Q: The target is a bacterial FAS1-like dehydratase domain-containing protein: MAVHGPDLVGRRFSSNHTRSVTAEAISTFAAAIGADSRFTPPTFLISFSVAAAEEFLPTIGFDWTRVVHGDQRFVHHRDVRAGDELSYSSEIESYKNLAGNEFVSIRTDFISALDGESISSTWSTLVFRGEQS

The starting binder is a nanobody, numbered sequentially along its chain: ELQLVESGGGLVQAGGSLTVSCAASGFPFNLNFMGWSRQAPGKERELVAAIDWGGSTNYADTVKGRFTISRDNAKNTLYLQMNSLKPEDTAMYYCAKYGIKGDDFVPYWGQGTQVTVSG

Here is the predicted structure of the unmutated complex.
Amino acid sequence: MAVHGPDLVGRRFSSNHTRSVTAEAISTFAAAIGADSRFTPPTFLISFSVAAAEEFLPTIGFDWTRVVHGDQRFVHHRDVRAGDELSYSSEIESYKNLAGNEFVSIRTDFISALDGESISSTWSTLVFRGEQS
Amino acid sequence: ELQLVESGGGLVQAGGSLTVSCAASGFPFNLNFMGWSRQAPGKERELVAAIDWGGSTNYADTVKGRFTISRDNAKNTLYLQMNSLKPEDTAMYYCAKYGIKGDDFVPYWGQGTQVTVSG
């Protein structure tokens, strides 16, 4: 297991591909949360953020069997819409070890690949529980 | 690799109760949206219930008040408690992991477990 510490802050991951936002993805997500499918749910990008974290964090040795989700926060510069092409990058913004539990805050910025427009930023706090805290 | 294995299906009388479960492996269960869908003969698969990683739930109107979705993150297991069962609840019940596949937010399904409500 890799040793983690505050020097993780500032570690970055950038996508080398884009993801298209489809009307079907929006409507499937809306149905799953019981929301009106005519509007993009404000939390829609959570699944894209989780997918980004699944790409990023294992490369630095985090143990997924001990993960729980803490906080989730969004800033939307505009609504995500069907037809958007997303590029994204993630950064570890904070790291704390409290009694063997690791609190990792990850910011992911979603950008339109078509024109560079900022769409939304997400912050996810993940807690990786230690064997004994 | 990623596996979803449903169990607990069977034959039950109308008005009865049944719990189906789904054992999950090969992905970070705690971070994923999970759900149950069902498919009756001659019908399309339909969402029954979903539960997010924080425990918030959503139910199809046809099952609200009768079905309860839950998850045990320590055991990587998803449950569906079905009460007041009706013949129209007869279907193959599928566990679903929701996630991004290519550009889509779609379920990844297990093999299913049959629930048959008689009477």
């Amino acid at each position: 297991m890799a040793v983690h510490g505050p020097d993780l802050v500032g570690r970055r991951f950038s996508s080398n591909h884009t993801r298209s936002v489809t009307a079907e993805a929006i409507s499937t997500f809306a149905a799953a949360i019981g929301a009106d499918s005519r509007f993009t749910p404000p939390t829609f990008l959570i699944s894209f953020s989780v997918a980004a974290a699944e790409e990023f964090l294992p490369t630095i040795g985090f143990d997924w069997t001990r993960v729980v989700h803490g906080d989730q926060r969004f800033v939307h510069h505009r609504d995500v819409r069907a037809g958007d092409e997303l590029s994204y990058s993630s950064e570890i913004e904070s790291y704390k070890n409290l009694a063997g539990n690791e609190f990792v805050s990850i910011r992911t910025d979603f950008i339109s690949a078509l024109d560079g427009e900022s769409i939304s930023s997400t912050w996810s706090t993940l807690v990786f529980r230690g064997e004994q805290s | 690799e990623l596996q979803l294995v449903e169990s607990g299906g069977g034959l039950v009388q109308a008005g009865g109760s049944l719990t189906v479960s789904c054992a999950a492996s090969g992905f970070p269960f705690n971070l994923n949206f999970m759900g149950w869908s069902r498919q009756a003969p001659g019908k399309e698969r339909e969402l029954v219930a979903a539960i997010d990683w924080g425990g918030s739930t959503n139910y199809a109107d046809t099952v609200k008040g009768r079905f309860t979705i839950s998850r045990d993150n320590a055991k990587n297991t998803l449950y569906l408690q079905m009460n007041s069962l009706k013949p129209e609840d007869t279907a193959m019940y599928y566990c679903a992991k929701y996630g991004i596949k290519g550009d889509d937010f779609v379920p990844y399904w297990g093999q299913g477990t049959q629930v048959t409500v008689s009477g």

A: Every structure and binding outcome here is computed rather than measured.

Q: How does N30Y+W53H+N58M compare with the starting design, our initial reference?

A: Binder N30 grazes target V67, and W53 rests against target I46, H69 and Q72. Binder N58 hydrogen-bonds to the backbone of target A31 and A32 and touches I33. The variant is predicted to be damaging, with no reliable pose. Methionine cannot reproduce those side-chain hydrogen bonds, which may contribute, but the three effects are inseparable.

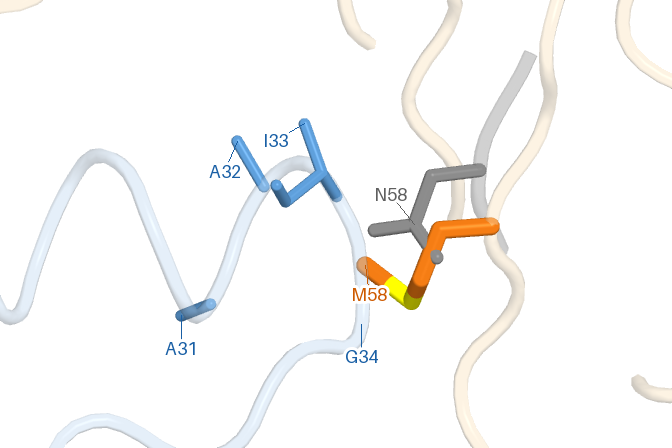
N58M is shown near target A31, A32, I33 and G34, with the old side chain gray, the new one orange and target residues blue. In every panel, a dashed line is a polar contact in that particular model; the text follows the consensus of the predictions, so the two can differ.

Q: What about Y98R+F105E in CDR3?

A: Binder Y98 touches target T28, while F105 sits among target A25, T28, F29 and S47. This pair is predicted to be severely damaging, and its placement is uncertain. Charged side chains probably suit this uncharged helical surface poorly.

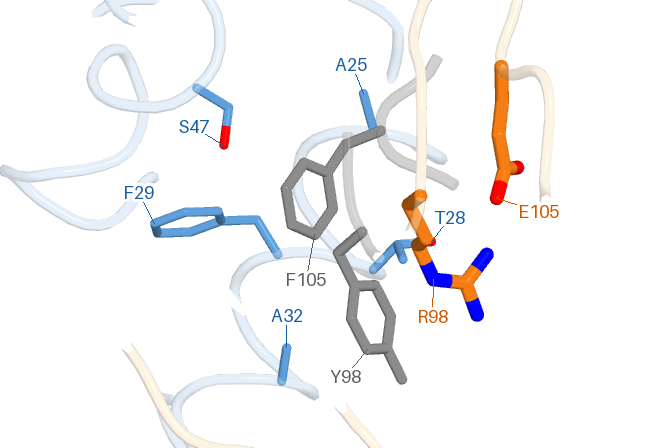
Y98R+F105E is laid onto the earlier design's pose near target A25, T28, F29 and S47.

Q: And N30V+L31H+I100N?

A: Next to N30 in CDR1, L31 meets target W64, V67, H69 and L126. In CDR3, I100 meets target R19, S47, F48 and A51. The predicted effect is very damaging, and no dependable complex emerges. Making two hydrophobic contact residues polar is a plausible cause.

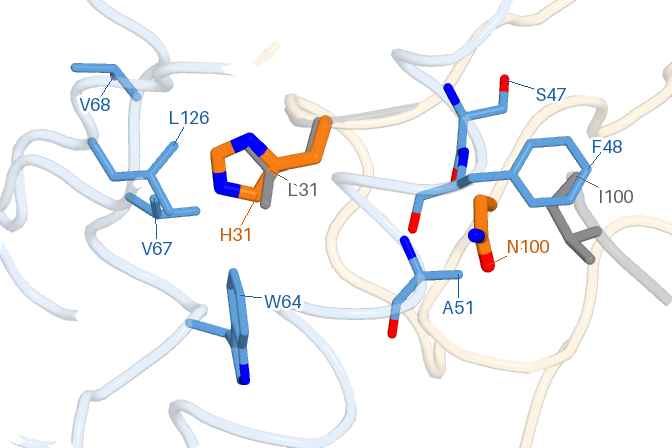
L31H+I100N is overlaid on the earlier pose beside target F48, A51, W64, V67 and L126.

Q: What does P28V+L31V+F105I do?

A: Binder P28 lies against target W64, in the patch L31 also occupies, and F105 covers the site around target F29. The combination is predicted to be highly damaging, leaving the pose unresolved. All three replacements are nonpolar, so shape and reach seem to matter as well as hydrophobicity.

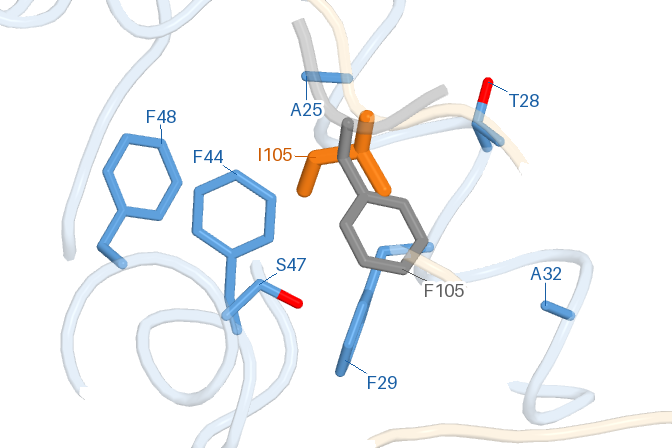
F105I appears among target residues including A25, T28, F29 and S47.

Q: How does N30S+N32Y+W53I fare?

A: In CDR1, N30 only brushes target V67 and N32 has no consistent partner. In CDR2, W53 contacts target I46, H69 and Q72. This variant is predicted to be advantageous and becomes the reference.

Binder S30 now touches target V68 and hydrogen-bonds to the H69 backbone. Binder Y32 reaches target V50 and hydrogen-bonds to E54, while the smaller I53 retains target I46 and H69. Broader engagement by CDR1 may explain the gain, though no single substitution can be credited.

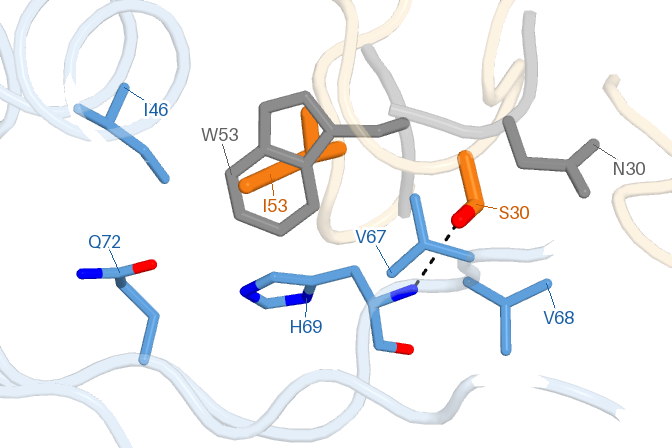
N30S+W53I is shown with target I46, V67, V68, H69 and Q72.

Q: What happens with F105L alone?

A: The binder's phenylalanine spans target A25, T28, F29 and S47. Leucine is predicted to be severely damaging. It keeps the first three partners but misses S47. Elsewhere, binder F33 loses target I33, binder N58 loses its hydrogen bond to target A32, and binder D104 approaches the similarly charged target E24. The flat ring may both fill its site and seat the surrounding interface.

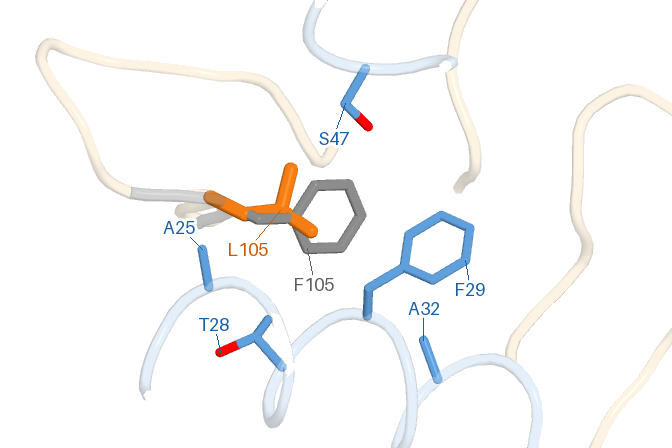
F105L is drawn against target A25, T28, F29, A32 and S47.

Q: And F105H?

A: This exchanges the same phenyl ring, beside target F29, for an imidazole. It too is predicted to be very damaging, and the binder cannot be placed reliably. Histidine is smaller and more polar, which suggests that aromaticity alone is insufficient.

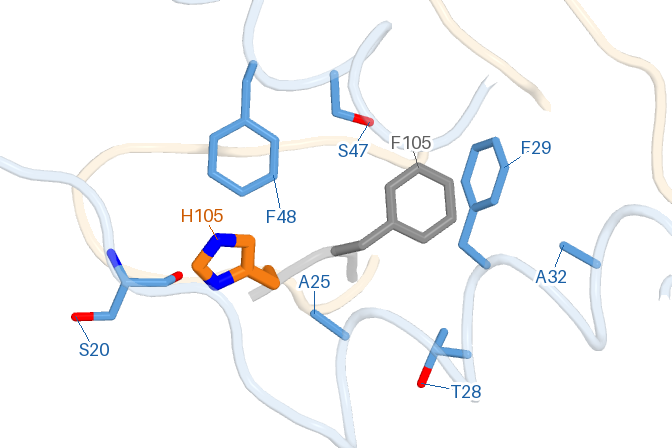
F105H appears with nearby target residues including A25, T28, F29 and S47.

Q: What comes of I53D+D103R+D104I?

A: Binder I53 touches target I46 and H69. In CDR3, D103 lies against target R19 and S20, hydrogen-bonding to the S20 backbone, while D104 skims target T22 and A25. Together the substitutions are predicted to be highly damaging, without a trustworthy pose. Arginine might be repelled by target R19, and aspartate would be a poor partner for hydrophobic I46.

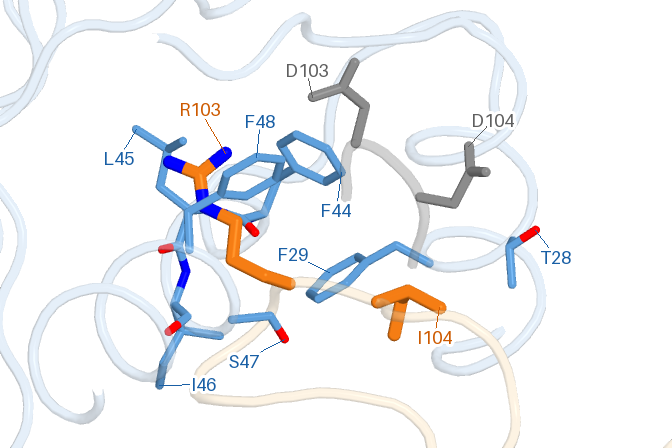
D103R+D104I is laid onto the earlier pose, with target T28, F29 and F44 through F48 drawn.

Q: How about S30N+G102E+F105Y?

A: Binder S30 engages target V68 and H69, the G102 backbone hydrogen-bonds to target R19, and F105 occupies its helical site. Predictions rate this as severely damaging and leave the new contacts uncertain. Losing glycine could distort CDR3, or the tyrosine hydroxyl could be hard to accommodate.

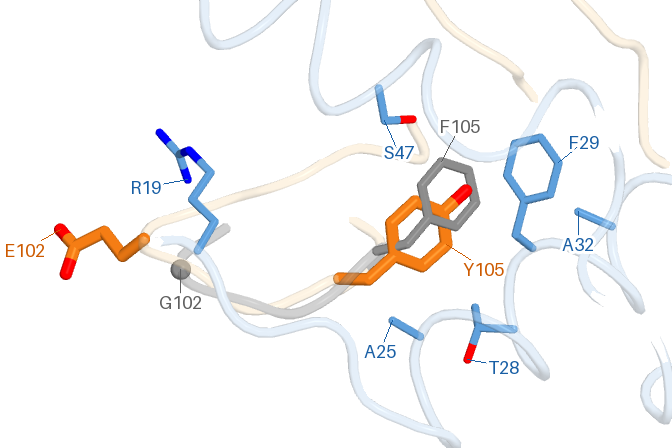
G102E+F105Y is shown near target R19, A25, T28, F29 and S47.

Q: What is the effect of Y32A?

A: Binder Y32 leans on target V50 and hydrogen-bonds to E54. Trimming it is predicted to be tolerated, with essentially no change, so the reference keeps tyrosine. Alanine makes no persistent contact. The tyrosine's interactions therefore look dispensable here, perhaps because water can satisfy target E54 about as well.

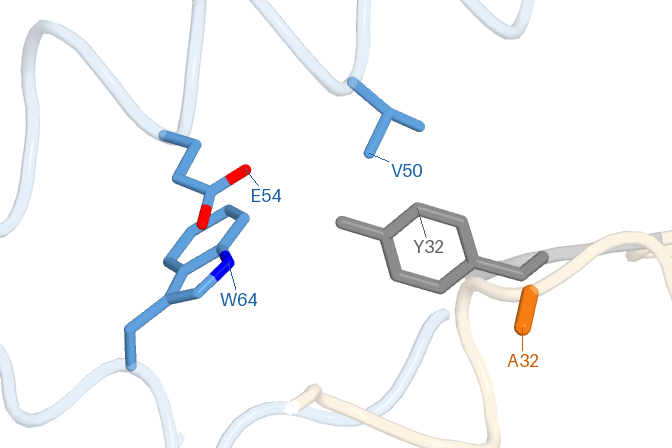
Y32A is drawn beside target V50, E54 and W64.

Q: And A50V in CDR2?

A: Binder A50 touches target A32. Valine is predicted to be advantageous and joins the reference. It meets the same target alanine, and its two extra methyl groups probably fill the space more snugly.

The other shifts do not explain the gain: binder S30 loses target V68, Y32 loses its hydrogen bond to target E54, and D104 comes near target E24.

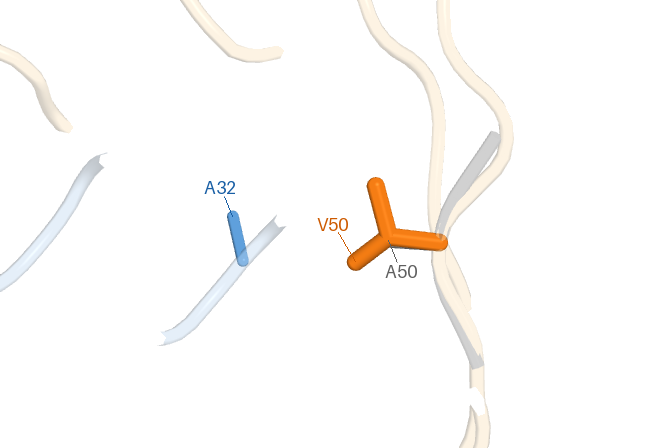
A50V is shown opposite target A32.

Q: What does S30L+F33M do in CDR1?

A: Binder S30 hydrogen-bonds to the backbone of target H69, and F33 contacts target F29, I33 and I46. The pair is predicted to be advantageous, and both substitutions carry forward.

Binder L30 trades that hydrogen bond for contact along target V67, V68 and H69, while M33 keeps target F29 and I33. Binder Y32 gains hydrogen bonds to target E54 and W64, L31 exchanges target V50 and H69 for L126, and I53 leaves target I46. Better nonpolar coverage of the valines beside H69 may help, but neither substitution is assessed alone.

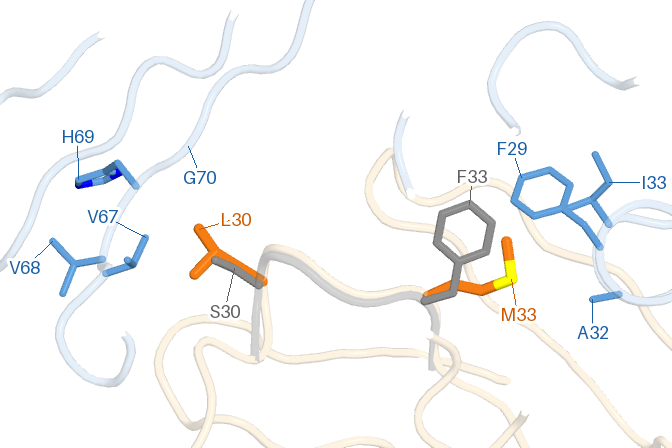
S30L+F33M appears with target F29, I33, V67, V68 and H69.

Q: How does Y32N+F105Y compare?

A: Binder Y32 contacts target V50, E54 and W64, and F105 still meets target A25, T28, F29 and S47. The predicted outcome is very damaging. Asparagine finds no steady partner, whereas Y105 keeps all of phenylalanine's, so the contacts do not readily explain so large a drop. Because Y32A is tolerated in an earlier reference, suspicion falls on the added hydroxyl at position 105, which may be costly to bury.

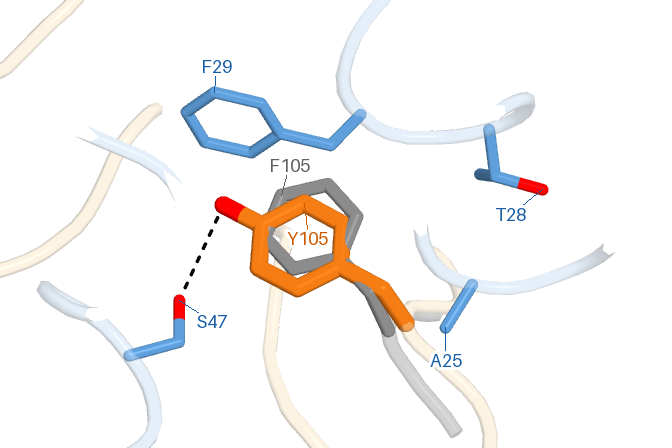
F105Y is shown among target A25, T28, F29 and S47.

Q: What about P28F+I100A+F105Y?

A: Binder P28 touches target W64 and V67, I100 lies against target S47, F48 and A51, and F105 adjoins it at S47. This variant is predicted to be severely damaging, with no convincing placement. Added bulk at 28, lost hydrophobic surface at 100 and the hydroxyl at 105 could each contribute.

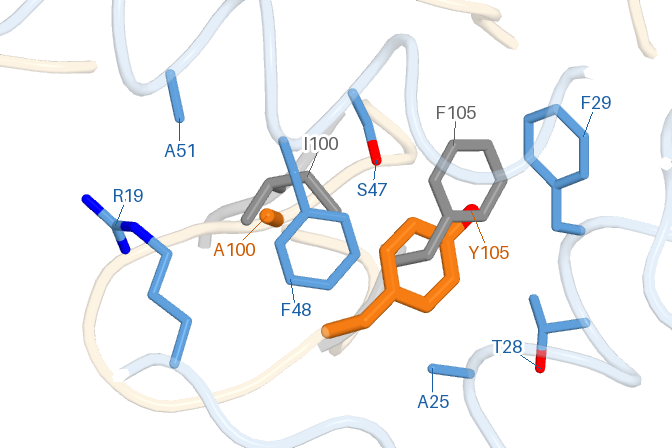
I100A+F105Y is drawn near target A25, T28, F29, S47, F48 and A51.

Q: And F105R?

A: It removes the ring that contacts target A25, T28, F29 and S47. Arginine is predicted to be highly damaging, and the pose is again uncertain. A flexible, charged chain is probably a poor match for a site that accommodates a rigid, nonpolar ring.

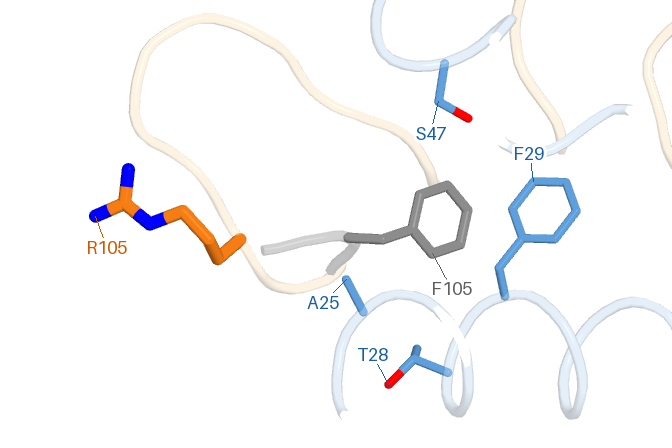
F105R is overlaid on the earlier pose beside target A25, T28, F29 and S47.

Q: Which design ranks highest overall?

A: The reference carrying N30L+N32Y+F33M+A50V+W53I is predicted to be far better than the start, with a confidently modelled interface. Its sequence is: ELQLVESGGGLVQAGGSLTVSCAASGFPFLLYMMGWSRQAPGKERELVAVIDIGGSTNYADTVKGRFTISRDNAKNTLYLQMNSLKPEDTAMYYCAKYGIKGDDFVPYWGQGTQVTVSG

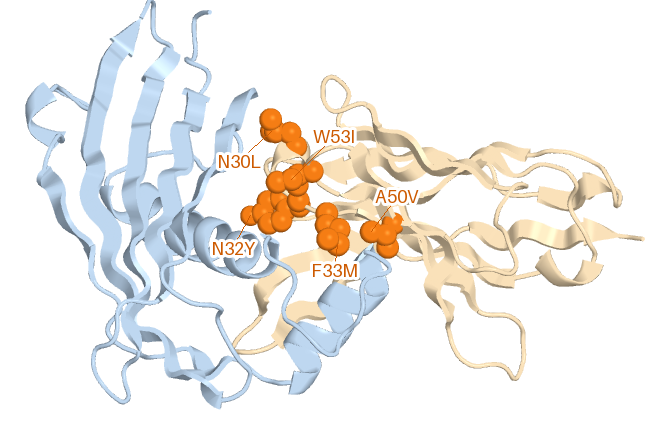
The whole final complex shows the target in pale blue, the binder in pale orange and side chains that differ from the start as orange spheres.

Q: What does this target want from a binder?

A: The predictions most clearly favor phenylalanine at binder position 105, against target A25, T28, F29 and S47. They also favor valine over alanine at binder position 50, opposite target A32.

On evidence from combined substitutions, they favor nonpolar side chains at several other binder positions: P28, L30 and L31 around target W64 and V67, M33 against target F29 and I33, and I100 against target F48 and A51. The same kind of evidence supports keeping the hydrogen bonds from binder N58 and D103 to the target backbone, and from the G102 backbone to target R19. Binder position 32 appears less demanding, and position 53 does not need tryptophan.

The predictions disfavor shrinking or adding polarity to the leucine at 31 and isoleucine at 100, at least in combination with other changes. Above all, they disfavor making position 105 smaller, more polar or charged.